# Reading a Helix and Its Neighboring Loops: An Antibody Fv on a Nucleotidyltransferase Domain

Let's start with a lysine. It sits on a helix of the target, with a glutamate one turn away, so a binder arriving here meets both charges side by side. The target is a nucleotidyltransferase domain-containing protein from Desulfovibrionales, and the binder is an antibody Fv, made of a VH and a VL domain. Every structure here is a model, and every effect on binding comes from a calculated interface score, with no experiment behind it.

Target sequence: MDTQEALALARDYVYRVKQILDYDSAYLFGSYAAGHQDQYSDVDIGIIVSETDENYLNLMKNLYRIRRELDVRIEPHLYIQGHDPLDFAEYVVKSGIRL

Starting Fv: VH: EVQLVQSGAEVKKPGASVKVSCKASGYTSTYGFVYWVRQAPGQGLEWIGEIALHNLSTNFNEKFKSRATLTVDTSTSTAYLELSSLRSEDTAVYYCARGLYLRYWGQGTLVTVSS VL: DIQMTQSPSSLSASVGDRVTITCKASQNIYKKLAWFQQKPGKAPKGLIYSASSLRSGVPSRFSGSGSGTDFTLTISSLQPEDFATYYCQQSESTPYTFGQGTKVEIK

This is the structural model for those sequences.
């Protein structure tokens, strides 16, 4: 799978996620965004949300459900602003491809 | 809780250099950036540059690129801005900031450049 | 460099007024726009990020809207503590430029 195919898949995924989660932005990042993917690479999708009281694990459960319904190569990453101690969202926004 | 504490005010002569420190407490960031912003008296905010914590790469506003140096001491969680060849127009409050959309700000460091 | 132009540069308003501040980017910045409030002698404080997302602890009378090049900060009912200078900032590409600021003063 090349970067264009990964982008199309990722855009379908985040469209479905938008139906159940009002995220601020989403990005394709990792090997597909950097152009050094191989046949075993995950489609890494970063989803950035506002600060929320919703349970993180419940949100991730829904993201993995949509993943199973679409393509298991997708690896969803949820970043809640204010709850990102390693600042992964900052890296994702600066290095990823906007979806 | 993340806190950014900056070094104290400085008075410098034209042509000198200044080094402002910004110590982070709370959490150790791996993939974050340290941003530097200044504000001359009565003026707006001006973005100076950034340093990435994971690889120490930098980006600068071209206005400052030849005179500014950004460094980080990871053992002390302290970032530094050094500005050389100071002019009177470099008189400003210098801020460090961190987090996506500049979530966290230091208290500011007044640097006064006067002859 | 992306230029950010705020309007107006200053305004006078009374407590209870609806205040609207605009910010225009010289090129598409999508929703990579933040709004800050600054009071004299203090560091800026984030109000809005991603154009319209309200930071935790910021009163709901503050709202942001827009995408692309045209953005708006609205204060629905101005309070005494809202007299300050407001800045927008883009984070689409470095240098991450600020607008020139809008000073909101008591009438």
């Amino acid at each position: 799978m090349d970067t264009q195919e990964a982008l199309a898949l990722a855009r379908d995924y985040v469209y479905r996620v938008k139906q159940i989660l009002d995220y601020d932005s989403a990005y394709l990042f990792g090997s597909y965004a950097a152009g050094h993917q191989d046949q075993y690479s995950d489609v890494d999708i970063g989803i950035i949300v506002s600060e929320t009281d919703e349970n993180y694990l419940n949100l991730m459960k829904n993201l993995y459900r949509i993943r199973r319904e679409l393509d298991v190569r997708i690896e969803p990453h949820l970043y809640i602003q204010g709850h990102d101690p390693l600042d992964f969202a900052e890296y994702v926004v600066k290095s990823g491809i906007r979806l | 809780e993340v806190q950014l504490v900056q070094s104290g005010a400085e008075v410098k002569k034209p042509g000198a250099s200044v080094k402002v420190s910004c110590k982070a407490s709370g959490y150790t960031s791996t993939y974050g950036f340290v941003y530097w912003v200044r504000q001359a008296p009565g003026q707006g905010l001006e973005w100076i540059g950034e340093i990435a914590l994971h690889n120490l790469s930098t980006n600068f506003n071209e206005k400052f690129k030849s005179r500014a140096t950004l460094t980080v001491d990871t053992s002390t969680s302290t970032a530094y801005l050094e500005l050389s060849s100071l002019r009177s127009e470099d008189t400003a409050v210098y801020y460090c900031a961190r987090g996506l959309y500049l979530r966290y700000w230091g208290q500011g460091t007044l640097v006064t450049v006067s002859s | 460099d992306i230029q950010m132009t705020q309007s107006p540069s200053s305004l006078s308003a009374s407590v209870g007024d609806r205040v609207t501040i605009t910010c225009k980017a010289s090129q598409n910045i999508y929703k990579k726009l933040a709004w800050f409030q600054q009071k004299p002698g203090k560091a800026p404080k984030g109000l809005i990020y991603s154009a319209s997302s309200l930071r935790s602890g910021v009163p709901s009378r503050f709202s942001g809207s827009g995408s692309g090049t045209d953005f708006t900060l609205t204060i629905s009912s101005l309070q005494p503590e809202d007299f300050a200078t407001y800045y927008c900032q883009q984070s689409e590409s470095t240098p991450y430029t600020f607008g020139q600021g809008t000073k909101v003063e008591i009438k």

Residues are numbered sequentially along each chain. The lysine is target Lys94, and its neighbor is target Glu90. In the starting model, VH Glu50 formed a salt bridge with Lys94, while VH Phe33 lay against both residues. CDR-H1 also ran along the target loop at Leu86 and Asp87. VL covered another patch: the strand residue Asp24, the loop residues Ser50, Glu51 and Gln81, and Arg98 near the C-terminus.

## CDR-H3 and the VL Framework

The first variant carried two substitutions, Gly99 to Pro in CDR-H3 of VH and Tyr49 to Phe in the VL framework. A large loss of binding was predicted, and the template was kept. Gly99 had made only slight contact with target Glu90, whereas VL Tyr49 had hydrogen-bonded to target Ser50 and rested on Ser50 and Gln81. The variant gave no reliable model of the complex, so its new contacts can't be read. Proline is much more rigid than glycine, which may have disturbed the loop, but the pair was never separated.

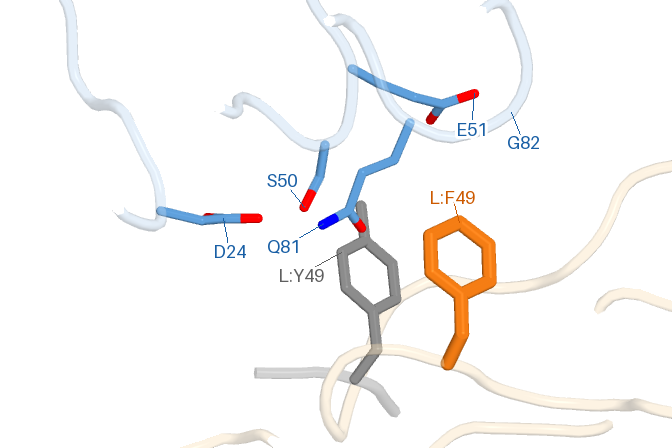
Close-up of VL Tyr49 to Phe, with the old side chain in gray, the new one in orange, and target Asp24, Ser50, Glu51, Gln81 and Gly82 in blue. The close-ups each come from a single predicted structure, whose polar contacts are dashed; some don't hold up in repeat predictions, and the text doesn't count them.

## CDR-H1 and the Edge of CDR-L1

Next came Ser29 to Pro and Phe33 to Leu, both in CDR-H1 of VH. Predicted binding was far weaker, so the template did not change. Ser29 had hydrogen-bonded to target Asp87, and Phe33 had covered target Glu90 and Lys94. Again the model was too uncertain to show what replaced those contacts. Leucine has no aromatic ring to lay over the helix, a likely part of the problem, though Pro29 could have contributed just as much.

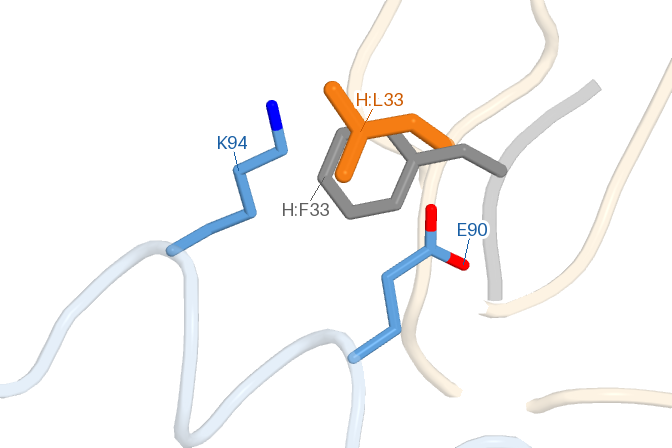
Close-up of VH Phe33 to Leu, with target Glu90 and Lys94.

A variant with Thr30 to Ile in CDR-H1 of VH and Lys32 to Gln in CDR-L1 of VL was predicted to improve binding, and it became the new template. Thr30 had only grazed target Leu86; Ile30 lay against it and formed a backbone-to-backbone hydrogen bond with it. VL Lys32 had sat near target Arg98, positive against positive. Gln32 hydrogen-bonded to target Tyr27 and rested on Arg98, and VL Glu92 gained a salt bridge with that arginine. Relief of the charge repulsion probably helped, but the two substitutions share the credit.

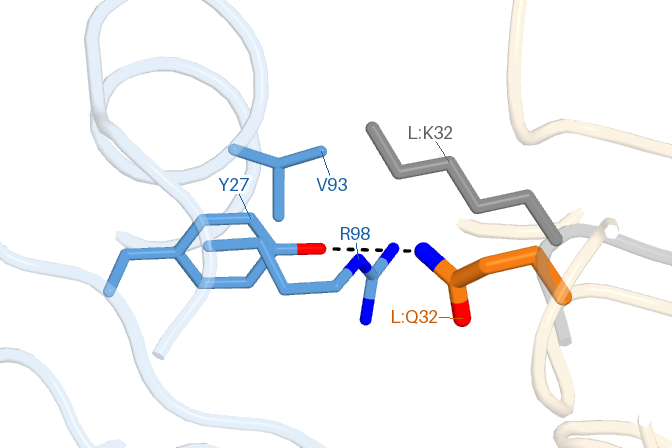
Close-up of VL Lys32 to Gln, with target Tyr27, Val93 and Arg98.

On that template, Tyr31 to Leu in CDR-H1 of VH was joined by Tyr49 to Phe in the VL framework. The modelled interface deteriorated, and the variant was dropped. Leu31 still lay against target Phe88 and Tyr91, but the backbone hydrogen bond to target Leu86 was gone, as were the contacts of neighboring Ile30 with Leu86. In VL, Phe49 kept its place on target Gln81 but lost Ser50 and the hydrogen bond to the backbone of Glu51. Phenylalanine lacks tyrosine's hydroxyl, which presumably explains that last loss.

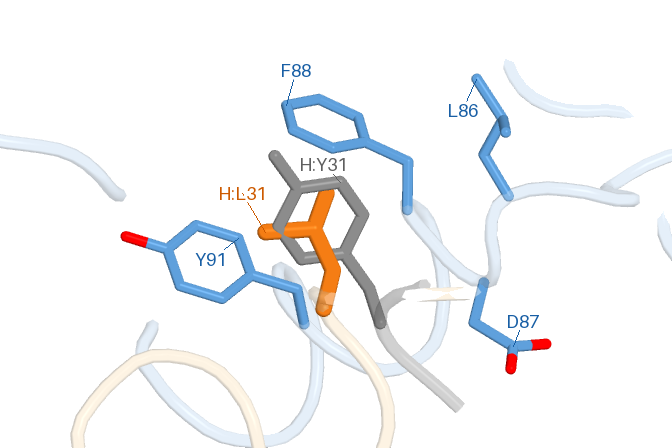
Close-up of VH Tyr31 to Leu, with target Leu86, Asp87, Phe88 and Tyr91.

Two VH substitutions followed: Phe33 to Tyr in CDR-H1 and Asn55 to Asp in CDR-H2. The result was a predicted gain, and this variant became the template. Tyr33 covered target Glu90 and Lys94 just as Phe33 had, and residue 55 had no steady target contact before or after. The listed contacts therefore don't explain the improvement. Tyrosine keeps the ring and adds a polar group, which may suit a charged surface, but Asp55 could also have played a part.

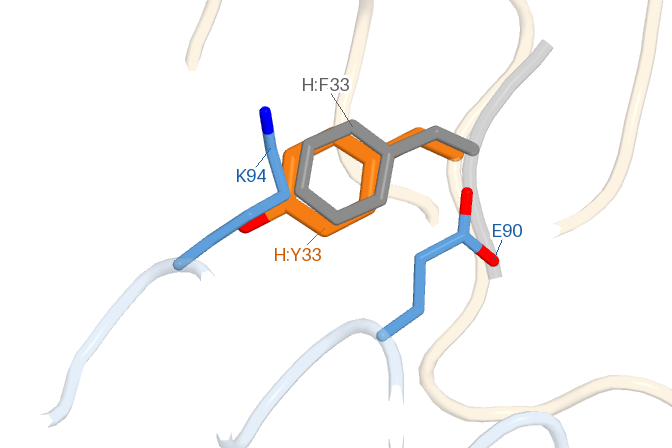
Close-up of VH Phe33 to Tyr, with target Glu90 and Lys94.

The same position changed again in a variant pairing Tyr33 to Lys in VH with Gln32 to Ile in CDR-L1 of VL. It was predicted to impair binding severely, and the template stood. Tyr33 had covered target Glu90 and Lys94, while Gln32 by then made only light contact with target Ser25, Tyr27, Val93 and Arg98. No dependable arrangement emerged for the variant. A lysine facing Lys94 would bring like charges together, a plausible cost, though Ile32 may have added its own.

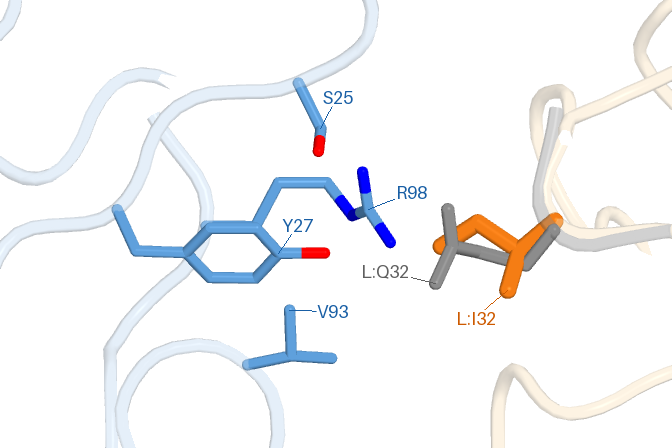
Close-up of VL Gln32 to Ile, laid onto the earlier design's pose, with target Ser25, Tyr27, Val93 and Arg98.

## CDR-L1, CDR-L2 and the Tip of CDR-H1

Now to VL alone, with Gln32 to Trp in CDR-L1 and Ser53 to Tyr in CDR-L2. Predicted binding was weaker, and the template stayed. Yet the contacts looked richer: Trp32 settled on target Ser25 and Arg98, Tyr53 on target Asp24 and Ser50, and VL Lys31 gained a salt bridge with Asp24. Against that, Ser53 lost its hydrogen bond to Ser50, and VL Ser50 no longer rested on Asp24. The contacts alone don't settle why the balance was negative; fitting in two large side chains may have carried a cost.

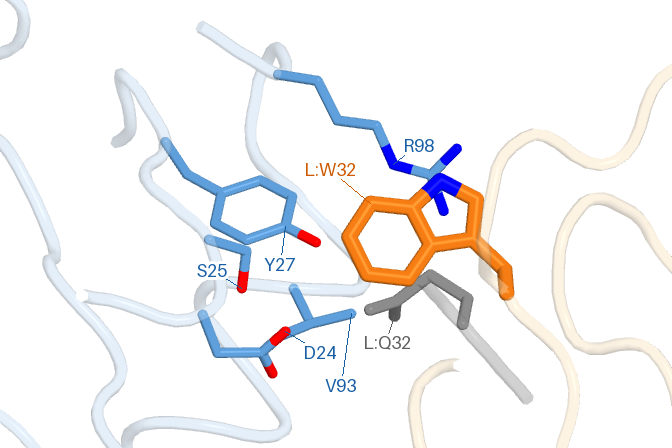
Close-up of VL Gln32 to Trp, with target Asp24, Ser25, Tyr27, Val93 and Arg98.

In CDR-H1 of VH, Ser29 to Trp was combined with Tyr35 to Asn. This brought a large predicted loss, and the template was retained. Ser29 had hydrogen-bonded to target Asp87; Trp29 found no steady partner. Tyr35 had hydrogen-bonded to target Glu90 and lain against it, while Asn35 made only faint contact there. The backbone hydrogen bonds of VH Ile30 and Tyr31 to target Leu86 also vanished. Asparagine is smaller and has no ring, so it probably covered less of the helix.

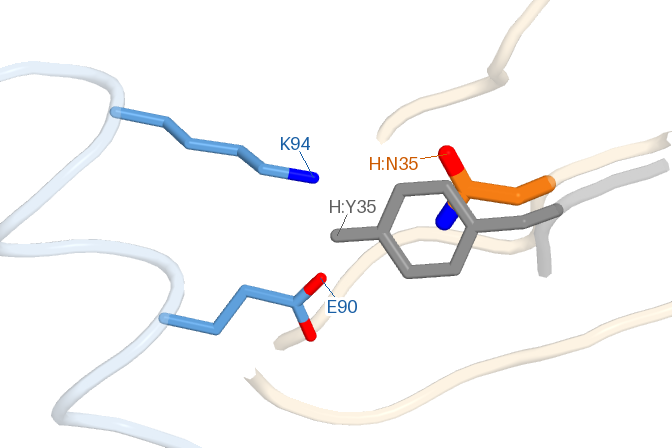
Close-up of VH Tyr35 to Asn, with target Glu90 and Lys94.

A single substitution, Tyr30 to Leu in CDR-L1 of VL, came next. The modelled interface deteriorated, and because nothing else had changed, the loss belongs to this position. Tyr30 had rested on target Arg98, which Leu30 scarcely reached. New contacts elsewhere, including a salt bridge between VH Arg103 and target Glu51, did not make up for it. An aromatic ring can interact favorably with arginine's positive charge in a way leucine cannot, a likely reason. The template was unchanged.

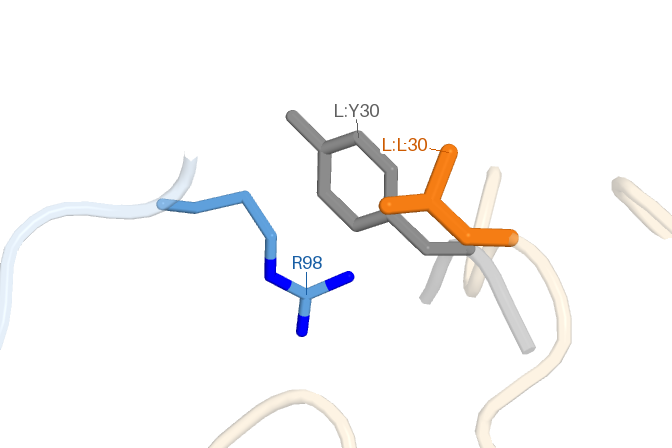
Close-up of VL Tyr30 to Leu, with target Arg98.

Back in CDR-H1 of VH, the substitutions were Ser29 to Ala and Gly32 to Phe. Predicted binding was much weaker, so the template remained. Ala29 lost the hydrogen bond to target Asp87, as expected of a side chain with no polar group. Phe32 did gain contact with target Leu86, but VH Tyr27 lost its hold on Asp87, and Ile30 lost its backbone hydrogen bond to Leu86. Which substitution did more harm is unknown.

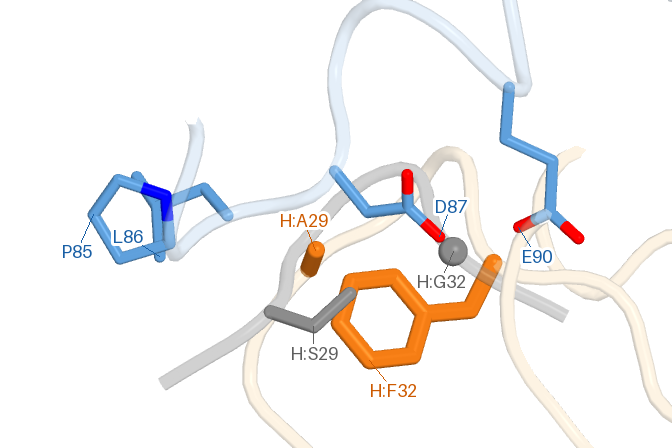
Close-up of VH Gly32 to Phe and Ser29 to Ala, with target Pro85, Leu86, Asp87 and Glu90.

## CDR-H3 with CDR-L2, and the Start of CDR-H1

Leu100 to Val in CDR-H3 of VH was paired with Ser50 to Asn in CDR-L2 of VL. A large loss was predicted, and the template was not replaced. The whole binding pose shifted. Leu100 had lain against target Glu90, which the shorter Val100 only brushed. VL Ser50 had hydrogen-bonded to target Asp24, and Asn50 did not, while VL Tyr49 lost its hydrogen bond to the backbone of target Glu51. Both substitutions changed side-chain size, which may have upset the fit, but their effects can't be separated.

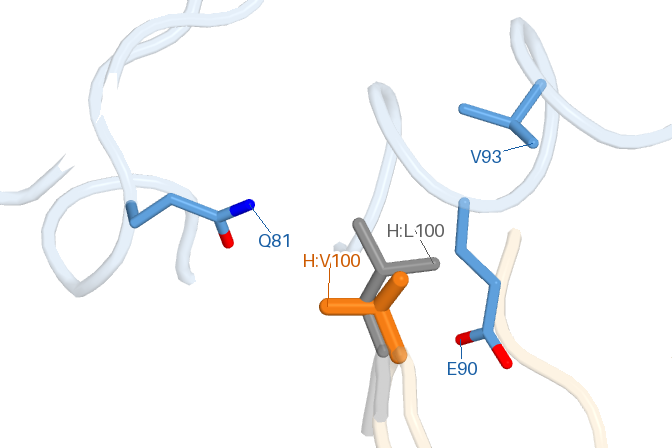
Close-up of VH Leu100 to Val, with target Gln81, Glu90 and Val93.

The next variant held Thr28 to Ile and Ser29 to Gln, adjacent in CDR-H1 of VH. It was predicted to impair binding, and the template carried on. Ile28 gave up slight contacts with target Pro85 and Leu86. Gln29 still lay against target Asp87 but no longer hydrogen-bonded to it, and VH Ile30 lost its contacts with Leu86. Glutamine is polar like serine but longer, so size may matter here as well as polarity.

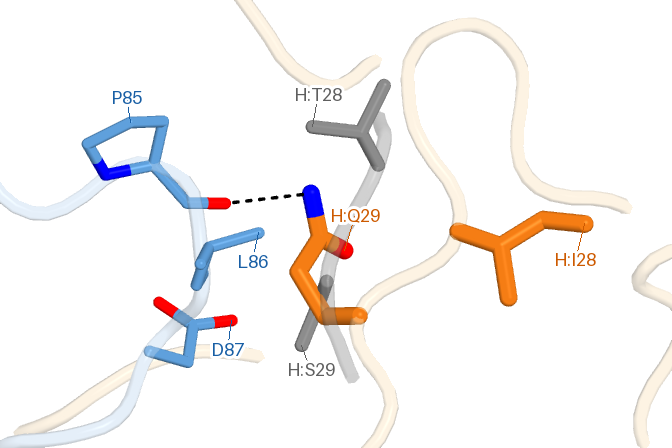
Close-up of VH Ser29 to Gln and Thr28 to Ile, with target Pro85, Leu86 and Asp87.

## CDR-L3, CDR-H2 and the Far End of CDR-H3

Tyr96 to Gln, in CDR-L3 of VL, was tested alone. The modelled interface improved, and this variant became the template. On contacts, that is surprising: Tyr96 had hydrogen-bonded to target Lys94, and Gln96 hardly met it. Elsewhere, VL Ser50 gained a hydrogen bond to target Gln81. The gain belongs to this substitution, but the contacts don't clearly explain it.

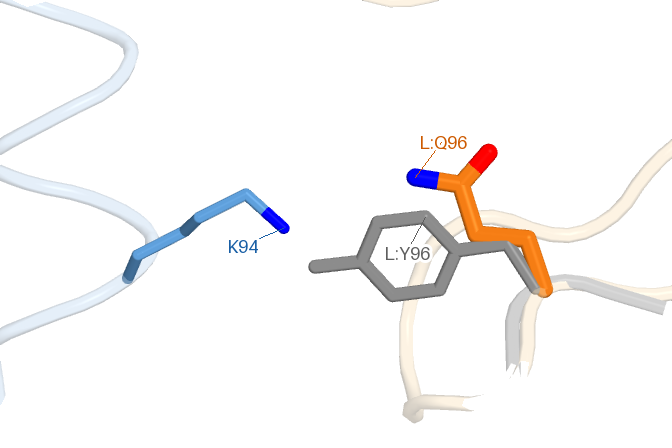
Close-up of VL Tyr96 to Gln, with target Lys94.

Two VH residues facing target Lys94 changed together: Tyr33 to Ala in CDR-H1 and Glu50 to Thr in CDR-H2. Predicted binding fell sharply, and the template held. Tyr33 had covered target Glu90 and Lys94, and Glu50 had formed the salt bridge with Lys94. The model of the variant was too unsure to interpret. Threonine carries no charge, so it could not restore that salt bridge, while alanine offers little surface; either could underlie the loss.

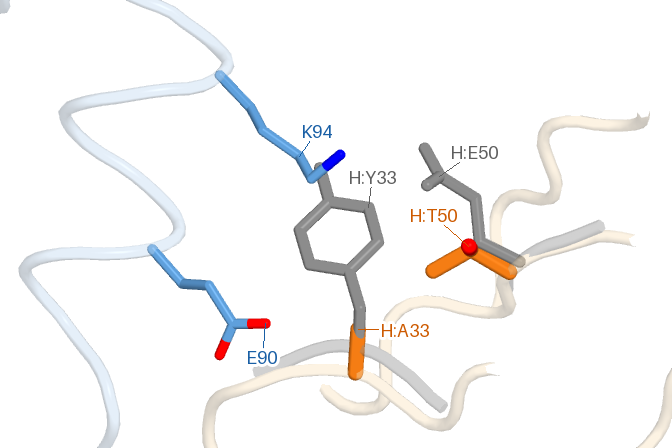
Close-up of VH Tyr33 to Ala and Glu50 to Thr, laid onto the earlier design's pose, with target Glu90 and Lys94.

Tyr101 to Leu in CDR-H3 of VH was combined with Ser56 to Pro in CDR-L2 of VL. A large predicted loss followed, and the template was left as it was. Tyr101 had rested on target Gln81, and Leu101 had no steady contact. Residue 56 touched target Glu51 only lightly in either form. The loss of tyrosine's broad ring is the more visible change, though Pro56 can't be cleared.

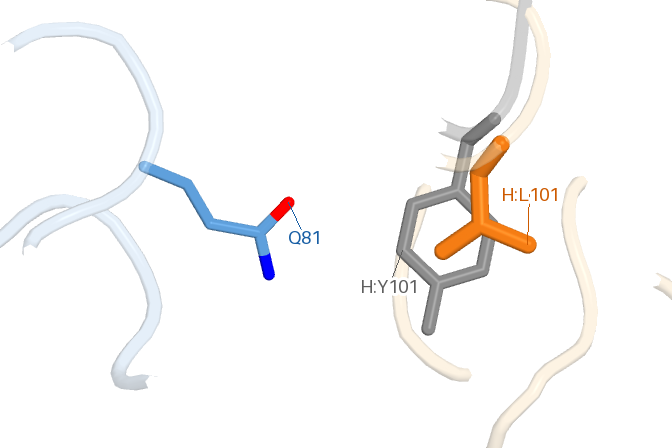
Close-up of VH Tyr101 to Leu, with target Gln81.

The overall best was therefore the variant that introduced VL Gln96. It also carried Ile30, Tyr33 and Asp55 in VH and Gln32 in VL, and its predicted binding was far stronger than that of the starting Fv.

Best design: VH: EVQLVQSGAEVKKPGASVKVSCKASGYTSIYGYVYWVRQAPGQGLEWIGEIALHDLSTNFNEKFKSRATLTVDTSTSTAYLELSSLRSEDTAVYYCARGLYLRYWGQGTLVTVSS VL: DIQMTQSPSSLSASVGDRVTITCKASQNIYKQLAWFQQKPGKAPKGLIYSASSLRSGVPSRFSGSGSGTDFTLTISSLQPEDFATYYCQQSESTPQTFGQGTKVEIK

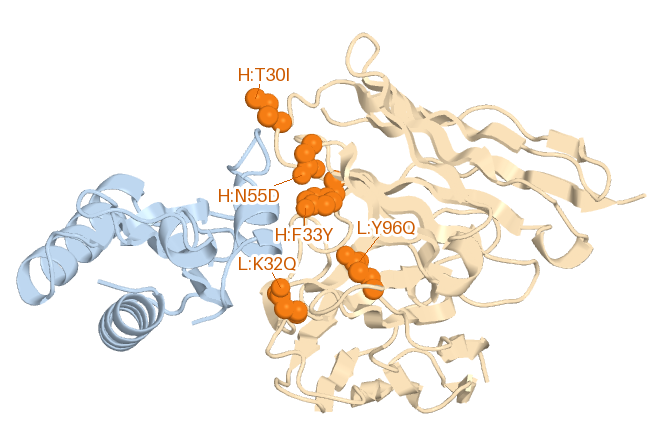
The whole final complex, with the target in pale blue, the binder in pale orange, and the side chains that differ from the start as orange spheres.

## What This Target Wants from a Binder

Around target Glu90 and Lys94, the predictions favor an aromatic residue at VH 33, with tyrosine in the best design; variants with leucine, lysine or alanine there all did much worse, though each had a partner substitution. They also favor keeping VH Glu50 opposite Lys94, and Tyr35 and Leu100 against Glu90, again on evidence from paired changes.

Along the target loop at Leu86 and Asp87, a small polar serine at VH 29 looks best. Proline, tryptophan, alanine and glutamine all accompanied losses, never alone. Ile30 and Tyr31 suit the neighboring stretch, where backbone hydrogen bonds to Leu86 recur in the better models.

On the VL side, the clearest lesson is to keep Tyr30 over target Arg98. At VL 32, neutral, polar glutamine is favored over lysine, which brings a like charge near that arginine; isoleucine and tryptophan also fared worse, in paired variants. Tyr49 and Ser50 in VL, with Tyr101 in VH, appear worth keeping around target Asp24, Ser50, Glu51 and Gln81.

Finally, contact lists are not verdicts. VL Gln96 improved the prediction while losing a hydrogen bond, and the variant with Trp32 and Tyr53 gained contacts yet scored worse.